# A nanobody against the glycine cleavage system H protein, mutation by mutation

The target is the glycine cleavage system H protein from a fungus of the class Agaricomycetes. H proteins use an attached lipoyl group to carry reaction intermediates between the enzymes that break down glycine.

Target sequence: MAARLIPRVFSAGLAPRASFQFAHATARSQFLSMRAIATKKYTPEHEWVLYDDATKIGTISITDYAQKALGDVVFVELPAIGTELAQGDNIGAVESVKAASDIYAPISGKIIEVNKGLDDKPGLLNADPEGEGWLCKIEASKPEEIDSLLDEAAYKQLCEEGHQE

The site combines a loop, short strands and helical segments, and offers acidic side chains, nonpolar patches and exposed backbone. The binder is a nanobody (VHH) of 122 residues, with all three of its complementarity-determining regions (CDRs) touching this surface.

Starting binder sequence: QVQLQESGGGLVQAGGSLRLSCAVSGSISIISNMDWYRQAPGKQRELVASLYLNGATDYADSVKGRFTITRDNAKNTVYLQMNSLKPEDTAVYYCHARVILSSPIFRAGDYWGQGTQVTVSS

Backbone model:
């Protein structure tokens, strides 16, 4: 329950700077409703993007399904910061002891950050693929492209059809 | 391995309709999205319509309300229904598909048809 200020999160009405004495839900909640909502979307190429619609920045990596299929990751090729990409462009690769996978941009934009920790610890992709195993961050140039991506339910269905079939 | 074959182009009078088809064949795992592009003489190829795997569609402003993209998953075929055609729609129309290959694991490919001519006379 903590952070008084700011957390991104959500809500309510009129004056985002309401004093605590008028503790309606939500100066915090008003205040919070003005904060970005992070949206998690997936591609059929087995990437996820966690997209912050206030900043237009998406965090990208491979899914838990993909890291399981690859096995132990030994190398990650990360994109160069400043690279401008269209949706679907190759941004890098993940190599394991038994396989390799290309990584593709879920949305168009410019690469603004890469996780250099993967140079030393590529196994973060196996251990925490949807957290500390993030690959890069992209500043979206066409934010509407998020609506072309799969939500979690559709992505899980895709993965189940690929195995059960 | 993967082949795209367009059909349905031809000559039509302004105000008429055509339906383009694009059949995808070969060793494919998933077709993630399918698009139609067009290229008029002396112009760059432009995106006309997209159909994403989640069913979302997108259209160039110049064709909204007149063109409709659909797919038949059982036949691996995408269609472009073109109504209220105008002379400005005259172009070679190309089908594009993004296909996910199972080997190497999780590699995508972009495949193009050879194009079909659409000519709209005044």
């Amino acid at each position: 329950m903590a952070a008084r200020l700011i957390p991104r999160v959500f809500s309510a009405g009129l004056a985002p700077r309401a004093s605590f004495q008028f503790a309606h839900a939500t100066a915090r909640s008003q205040f919070l409703s003005m904060r970005a909502i992070a949206t998690k979307k997936y591609t059929p190429e087995h990437e996820w993007v966690l997209y912050d619609d206030a900043t237009k920045i998406g965090t990208i990596s491979i899914t838990d399904y993909a890291q399981k299929a690859l096995g132990d990751v030994v190398f990650v090729e990360l994109p160069a910061i400043g690279t401008e990409l269209a949706q679907g462009d190759n941004i890098g690769a993940v190599e394991s002891v038994k396989a390799a996978s290309d990584i593709y941009a879920p949305i168009s934009g410019k690469i603004i950050e890469v996780n250099k920790g993967l140079d030393d610890k590529p196994g973060l992709l196996n251990a925490d693929p949807e957290g500390e195993g993030w690959l890069c961050k992209i500043e979206a140039s066409k934010p509407e492209e998020i609506d072309s991506l799969l939500d979690e339910a559709a992505y899980k269905q895709l993965c189940e059809e690929g195995h059960q079939e | 391995q993967v082949q795209l074959q367009e059909s349905g182009g031809g000559l039509v009078q302004a105000g008429g309709s055509l339906r383009l088809s694009c059949a995808v064949s070969g060793s494919i795992s998933i077709i993630s999205n399918m698009d139609w592009y067009r290229q008029a003489p002396g112009k760059q190829r432009e995106l006309v319509a997209s159909l994403y795997l989640n069913g979302a569609t997108d259209y160039a402003d110049s064709v909204k309300g007149r063109f409709t993209i659909t797919r038949d998953n059982a036949k691996n075929t995408v269609y472009l229904q073109m109504n209220s055609l105008k002379p400005e729609d005259t172009a070679v129309y190309y089908c594009h598909a993004r296909v996910i290959l199972s080997s190497p694991i999780f590699r995508a490919g972009d495949y193009w048809g050879q194009g079909t001519q659409v000519t709209v006379s005044s």

All structures and binding outcomes here come from a structure prediction model, and none has been measured in the laboratory. Residues are numbered sequentially along each chain, without an antibody numbering scheme.

At the start, the binder's CDR1 lies against the target's Pro44 and Leu158, and CDR2 meets target residues Asp147 to Leu149. In CDR3, Arg98 and Arg107 form salt bridges with the target's Glu45 and Asp102, while Phe106 rests among the target's His46, Tyr65, Ala66, Ala69 and Ser101. Each variant is compared with the parent sequence, meaning the best design up to that point.

## A108L

The A108L mutation in CDR3 comes out far behind in the prediction. In the parent, binder Ala108 lies against the target's Tyr104 and hydrogen-bonds to it through its own backbone. With leucine, the model finds no reliable placement for the nanobody. Backbone hydrogen bonds need a close approach, which a larger side chain may prevent. The parent sequence stays.

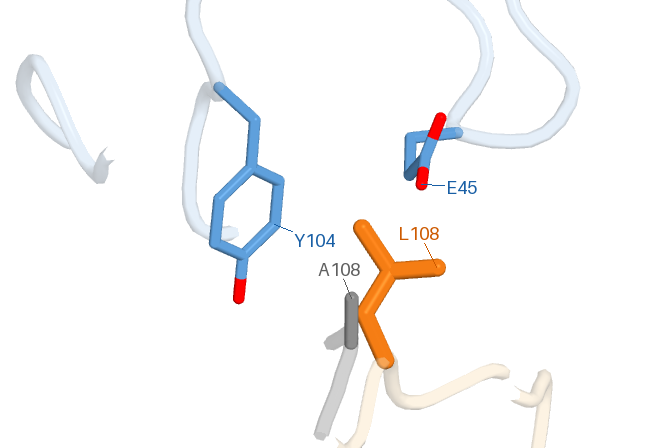
A108L is laid onto the parent's pose near target Glu45 and Tyr104, with the old side chain gray, the new one orange and the target's residues blue. Each close-up shows one of several predicted models, with close polar atoms joined by dashes; the discussion ignores those that don't recur across predictions.

## N54S

With N54S in CDR2, the nanobody is a better predicted binder. Binder Asn54 hydrogen-bonds to the backbone of the target's Asp147 and Leu149 and touches Ser148. Serine instead bonds to the backbone of Ser148 and contacts Leu150. The shorter polar side chain plausibly fits this stretch of backbone more comfortably. This variant becomes the parent sequence.

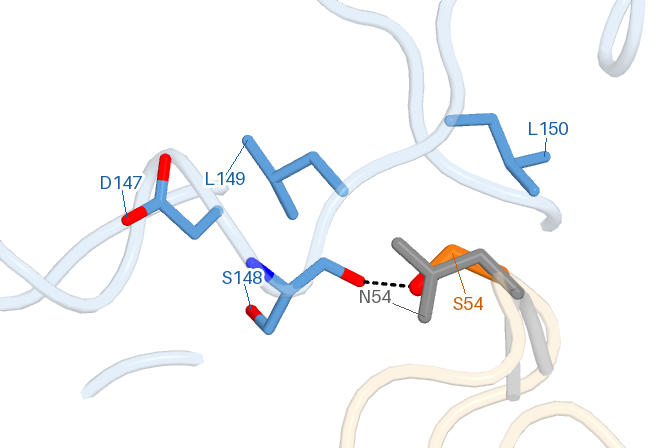
N54S is shown with target Asp147, Ser148, Leu149 and Leu150.

## S32R

S32R, in CDR1, is predicted to diminish binding sharply. In the current parent, binder Ser32 sits against the target's Pro44 and hydrogen-bonds to Glu45. Arginine might seem a natural partner for that glutamate, yet the variant has no dependable docked structure. A likely explanation is that the long side chain lacks room, whatever its charge offers. Ser32 is retained.

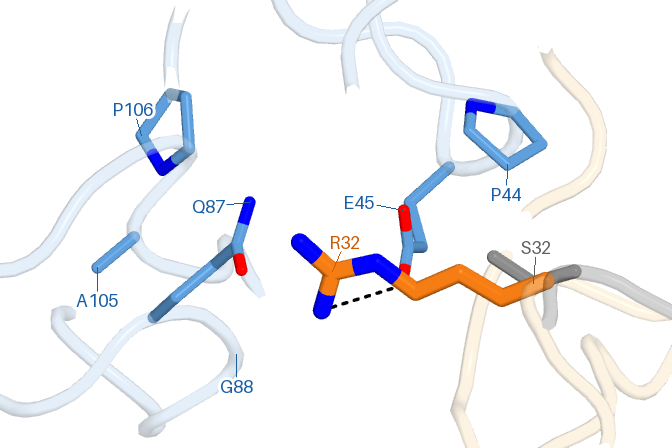
S32R is shown among target Pro44, Glu45, Gln87, Gly88, Ala105 and Pro106.

## S54K + I100V + I105S

Together, S54K + I100V + I105S make a much poorer predicted binder. The parent's Ser54 bonds to the backbone of target Ser148, its Ile100 covers target Pro44 and Glu45, and its Ile105 only grazes target Ala99 and Ala100. The model cannot place the variant with confidence. Lysine could crowd CDR2 while the other mutations trim nonpolar surface from CDR3, but their effects cannot be separated. None is kept.

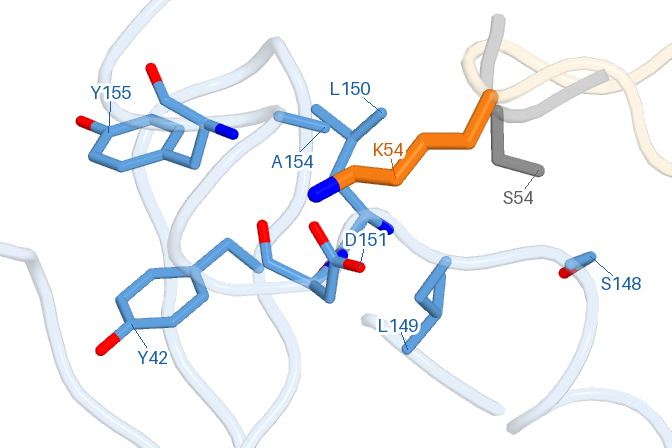
S54K is overlaid on the parent's pose, near target Tyr42, Ser148 to Asp151, Ala154 and Tyr155.

## I30P + S32D + A56F

The combination I30P + S32D + A56F is predicted to be very harmful. Before mutation, binder Ile30 touches target Leu158, Ser32 engages target Pro44 and Glu45, and Ala56 in CDR2 lies against target Ser148. Afterwards, no trustworthy binding arrangement emerges. Proline restricts the backbone, aspartate puts negative charge near a glutamate, and phenylalanine adds considerable bulk. Any of these could be responsible, and the parent is unchanged.

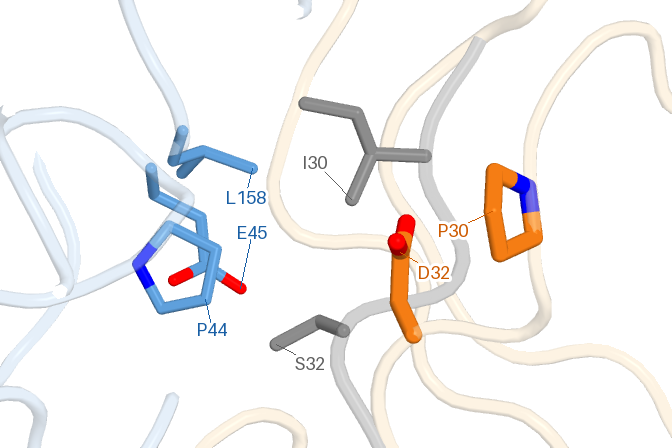
S32D and I30P are superimposed on the parent's pose, with target Pro44, Glu45 and Leu158.

## I100S

I100S, in CDR3, falls far behind its parent in the prediction. Binder Ile100 rests on the target's Pro44 and Glu45, whereas the serine variant has no convincing docked position. A proline ring and the methylene groups of a glutamate both offer nonpolar surface, which a small polar residue probably covers poorly. Isoleucine stays.

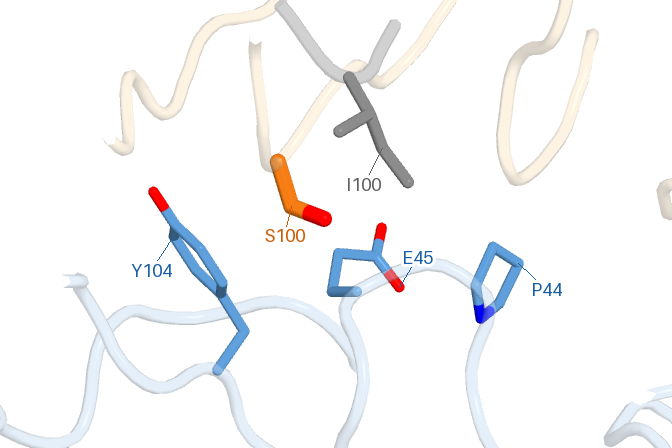
I100S is placed on the parent's pose beside target Pro44, Glu45 and Tyr104.

## S54I + R98G + R107A

Predicted binding drops steeply with S54I + R98G + R107A, and the nanobody's position becomes uncertain. Isoleucine lacks the hydroxyl that binder Ser54 offers to the backbone of target Ser148. Glycine removes the side chain of binder Arg98, which pairs with target Glu45 and hydrogen-bonds to the backbone of Gly88. Binder Arg107 only brushes target Asp102 and Tyr104 in this parent. Losing Arg98 therefore looks more costly than losing Arg107, although this variant isolates neither. All three mutations are dropped.

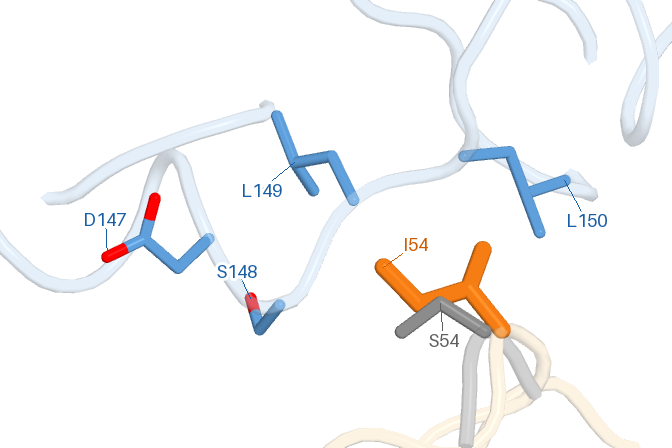
S54I is laid onto the parent's pose next to target Asp147 through Leu150.

## I30V + I105L

The pair I30V + I105L is predicted to boost binding. Binder Val30 keeps the contact that isoleucine makes with target Leu158. The visible change is in CDR3, where Ile105 scarcely reaches target Ala99 and Ala100, but Leu105 settles against the helical target residues Ala69 and Leu70 and gains a hydrogen bond from its backbone to target Ser101. Leucine branches farther from the backbone than isoleucine, which may suit this nonpolar patch, though Val30 could also contribute. Both mutations enter the parent sequence.

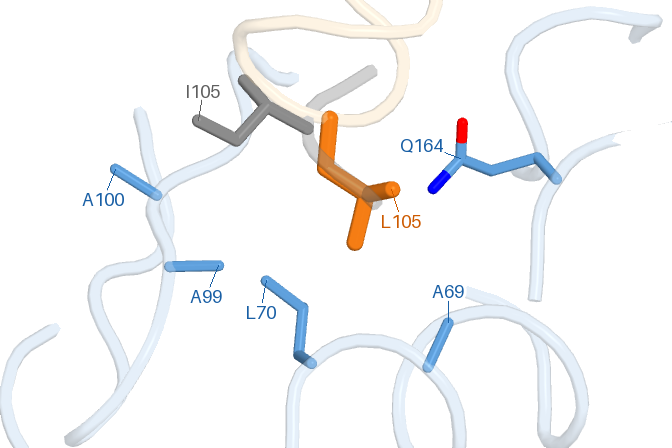
I105L is shown with target Ala69, Leu70, Ala99, Ala100 and Gln164.

## Y52N

Y52N, in CDR2, yields a far poorer predicted binder. Binder Tyr52 lies against the target's Ser148, and with asparagine the model no longer settles on a credible complex. Asparagine can form hydrogen bonds but lacks tyrosine's reach and broad ring, which may support this side of the interface. The parent keeps Tyr52.

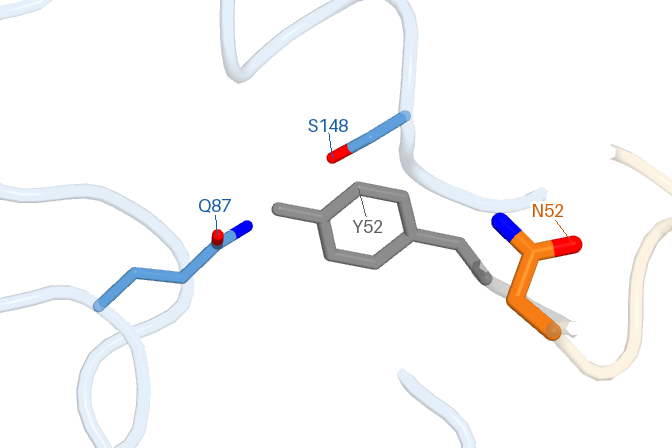
Y52N is shown near target Gln87 and Ser148.

## N33R

The CDR1 mutation N33R comes out ahead in the prediction. Neither asparagine nor arginine makes a consistent contact with the target from this position, so direct contacts do not explain the gain. Elsewhere, binder Tyr52 acquires a hydrogen bond to target Gln87, which suggests an indirect effect on neighbouring side chains or loop shape. Arg33 is carried forward.

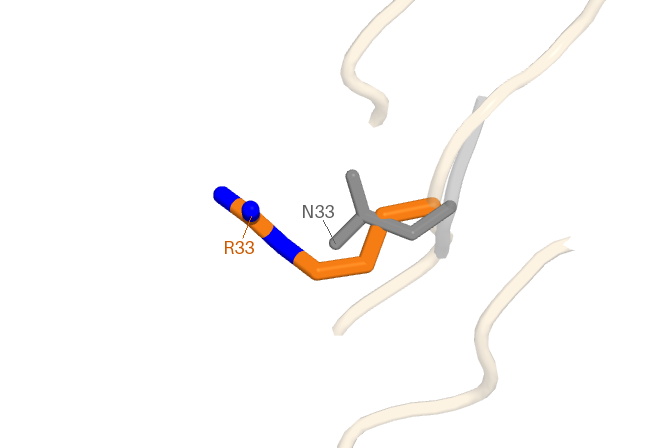
N33R is shown with no target residue close enough to be drawn.

## S54R

S54R is predicted to do substantial harm to binding. The parent's Ser54 hydrogen-bonds to the backbone of target Ser148, while the arginine variant cannot be docked reliably. Here the change at position 54 stands alone, so it is sufficient to cause the loss. Together with serine's advantage over asparagine, this suggests limited space, an idea consistent with the earlier lysine and isoleucine combinations. Serine remains.

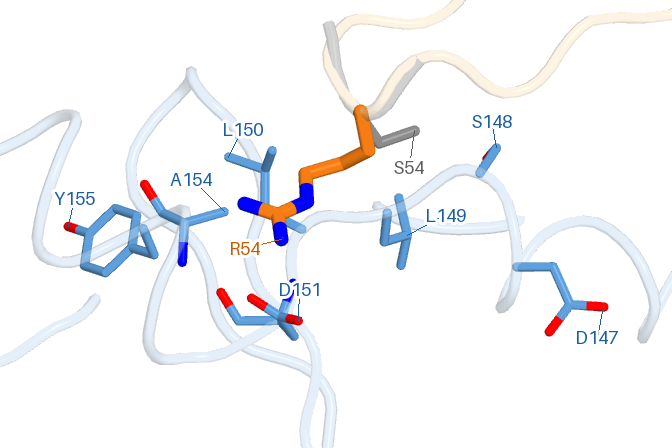
S54R is overlaid on the parent's pose, with target Asp147 to Asp151, Ala154 and Tyr155.

## P104A + R107N + G109Y

In CDR3, P104A + R107N + G109Y is predicted to be helpful. Binder Arg107 forms a salt bridge with target Asp102 in this parent. Asn107 instead lies against Asp102 and hydrogen-bonds to its backbone. Binder positions 104 and 109 have no persistent target contact before or after, though replacing proline and glycine could alter the loop's shape and flexibility. Meanwhile, binder Ile100 loses touch with target Pro44, and Leu105 with target Ala69.

The contacts do not clearly explain the gain, and no single mutation can take the credit. The salt bridge is evidently dispensable in this combination, which becomes the parent sequence.

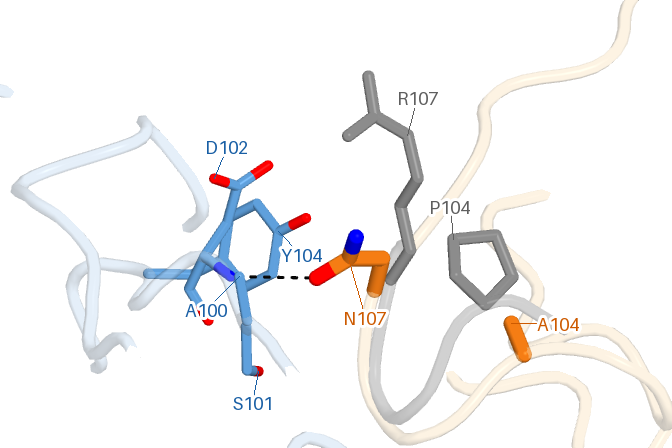
R107N and P104A are shown with target Ala100, Ser101, Asp102 and Tyr104.

## S32V

S32V is predicted to be harmless, performing about as well as its parent. Binder Ser32 touches target Pro44 and hydrogen-bonds to Glu45. Valine gives up that bond but makes close contact with both residues. Given the arginine result, compact size seems to matter more here than polarity. With no clear gain, Ser32 stays.

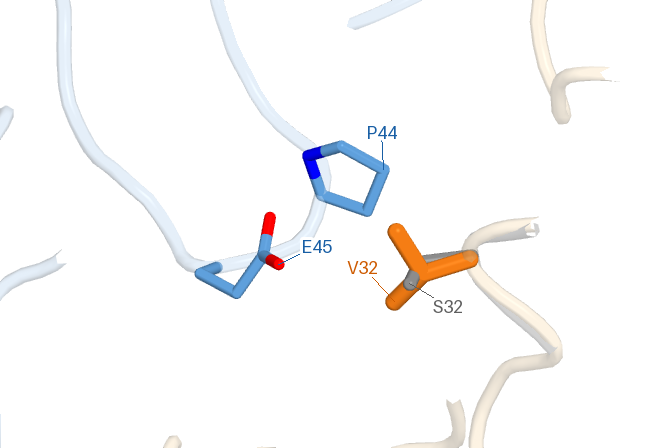
S32V is shown beside target Pro44 and Glu45.

## Y52G

Y52G greatly diminishes predicted binding. Binder Tyr52 now hydrogen-bonds to target Gln87 as well as touching Ser148, whereas glycine makes no lasting target contact. The loss spreads to CDR3, where Arg98 gives up its salt bridge with target Glu45 and Leu105 leaves target Leu70. As with Y52N, the inference is that the ring helps seat the whole nanobody. The mutation is discarded.

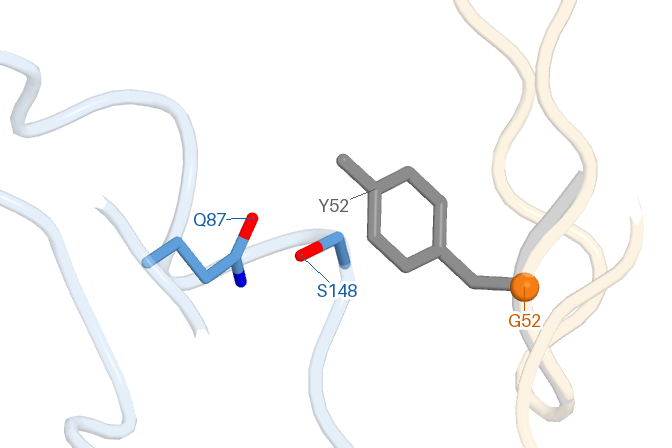
Y52G is shown with target Gln87 and Ser148.

## F106E + A108I

The variant F106E + A108I lands far behind in the prediction. The parent's Phe106 nestles among target His46, Tyr65, Ala66 and Ala69, but glutamate only skims target Ala99 and Ala100. Binder Ile108 touches target Glu45 in place of alanine's contact and backbone hydrogen bond with Tyr104.

The nanobody shifts on the target. Binder Arg98 still touches target Glu45 but loses the salt bridge and its packing against Gly88. Binder Ile100 moves from target Glu45 to Pro44, and Leu105 meets target His46. A charge probably suits the largely nonpolar phenylalanine site poorly, but A108L shows that bulk at position 108 can be damaging alone, so either mutation could be responsible. Neither is kept.

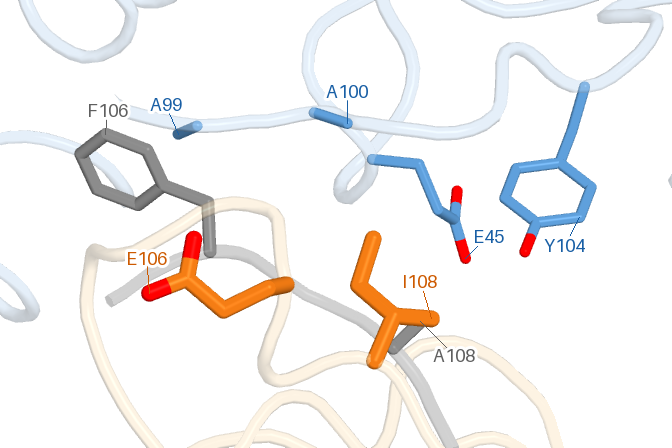
F106E + A108I is shown with the parent laid onto the new pose, near target Glu45, Ala99, Ala100 and Tyr104.

## The final design

The best design carries I30V + N33R + N54S + P104A + I105L + R107N + G109Y. It is a far better predicted binder than the starting nanobody, and its interface is modelled with confidence.

Final binder sequence: QVQLQESGGGLVQAGGSLRLSCAVSGSISVISRMDWYRQAPGKQRELVASLYLSGATDYADSVKGRFTITRDNAKNTVYLQMNSLKPEDTAVYYCHARVILSSALFNAYDYWGQGTQVTVSS

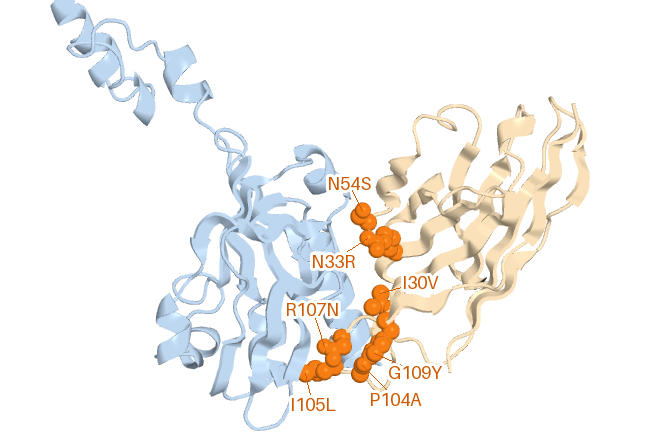
The final complex is shown with the target pale blue, the binder pale orange and the side chains that differ from the start as orange spheres.

## What this target wants from a binder

In CDR3, the predictions favor a nonpolar side chain at position 100 against target Glu45 and a small alanine at 108, with its backbone bonded to target Tyr104. The best design also has Arg98 paired with target Glu45, Leu105 on target Leu70, aromatic Phe106 beside target His46 and Tyr65, and Asn107 at the backbone of target Asp102. These four positions were changed only in combinations, so their individual importance is less certain.

In CDR2, the predictions favor tyrosine at 52, reaching target Gln87 and Ser148, and a small hydrogen-bonding residue at 54 facing the Ser148 backbone. In CDR1, they favor a compact serine or valine at 32, accept valine at 30 against target Leu158, and prefer arginine to asparagine at 33 despite its lack of steady contact.

The changes they disfavor most clearly are arginine at 32 or 54, leucine at 108, serine at 100 and removal of the ring at 52. Although the site has acidic residues, added positive charge is predicted to hurt at the close-fitting positions tested, where size and shape appear to count for more.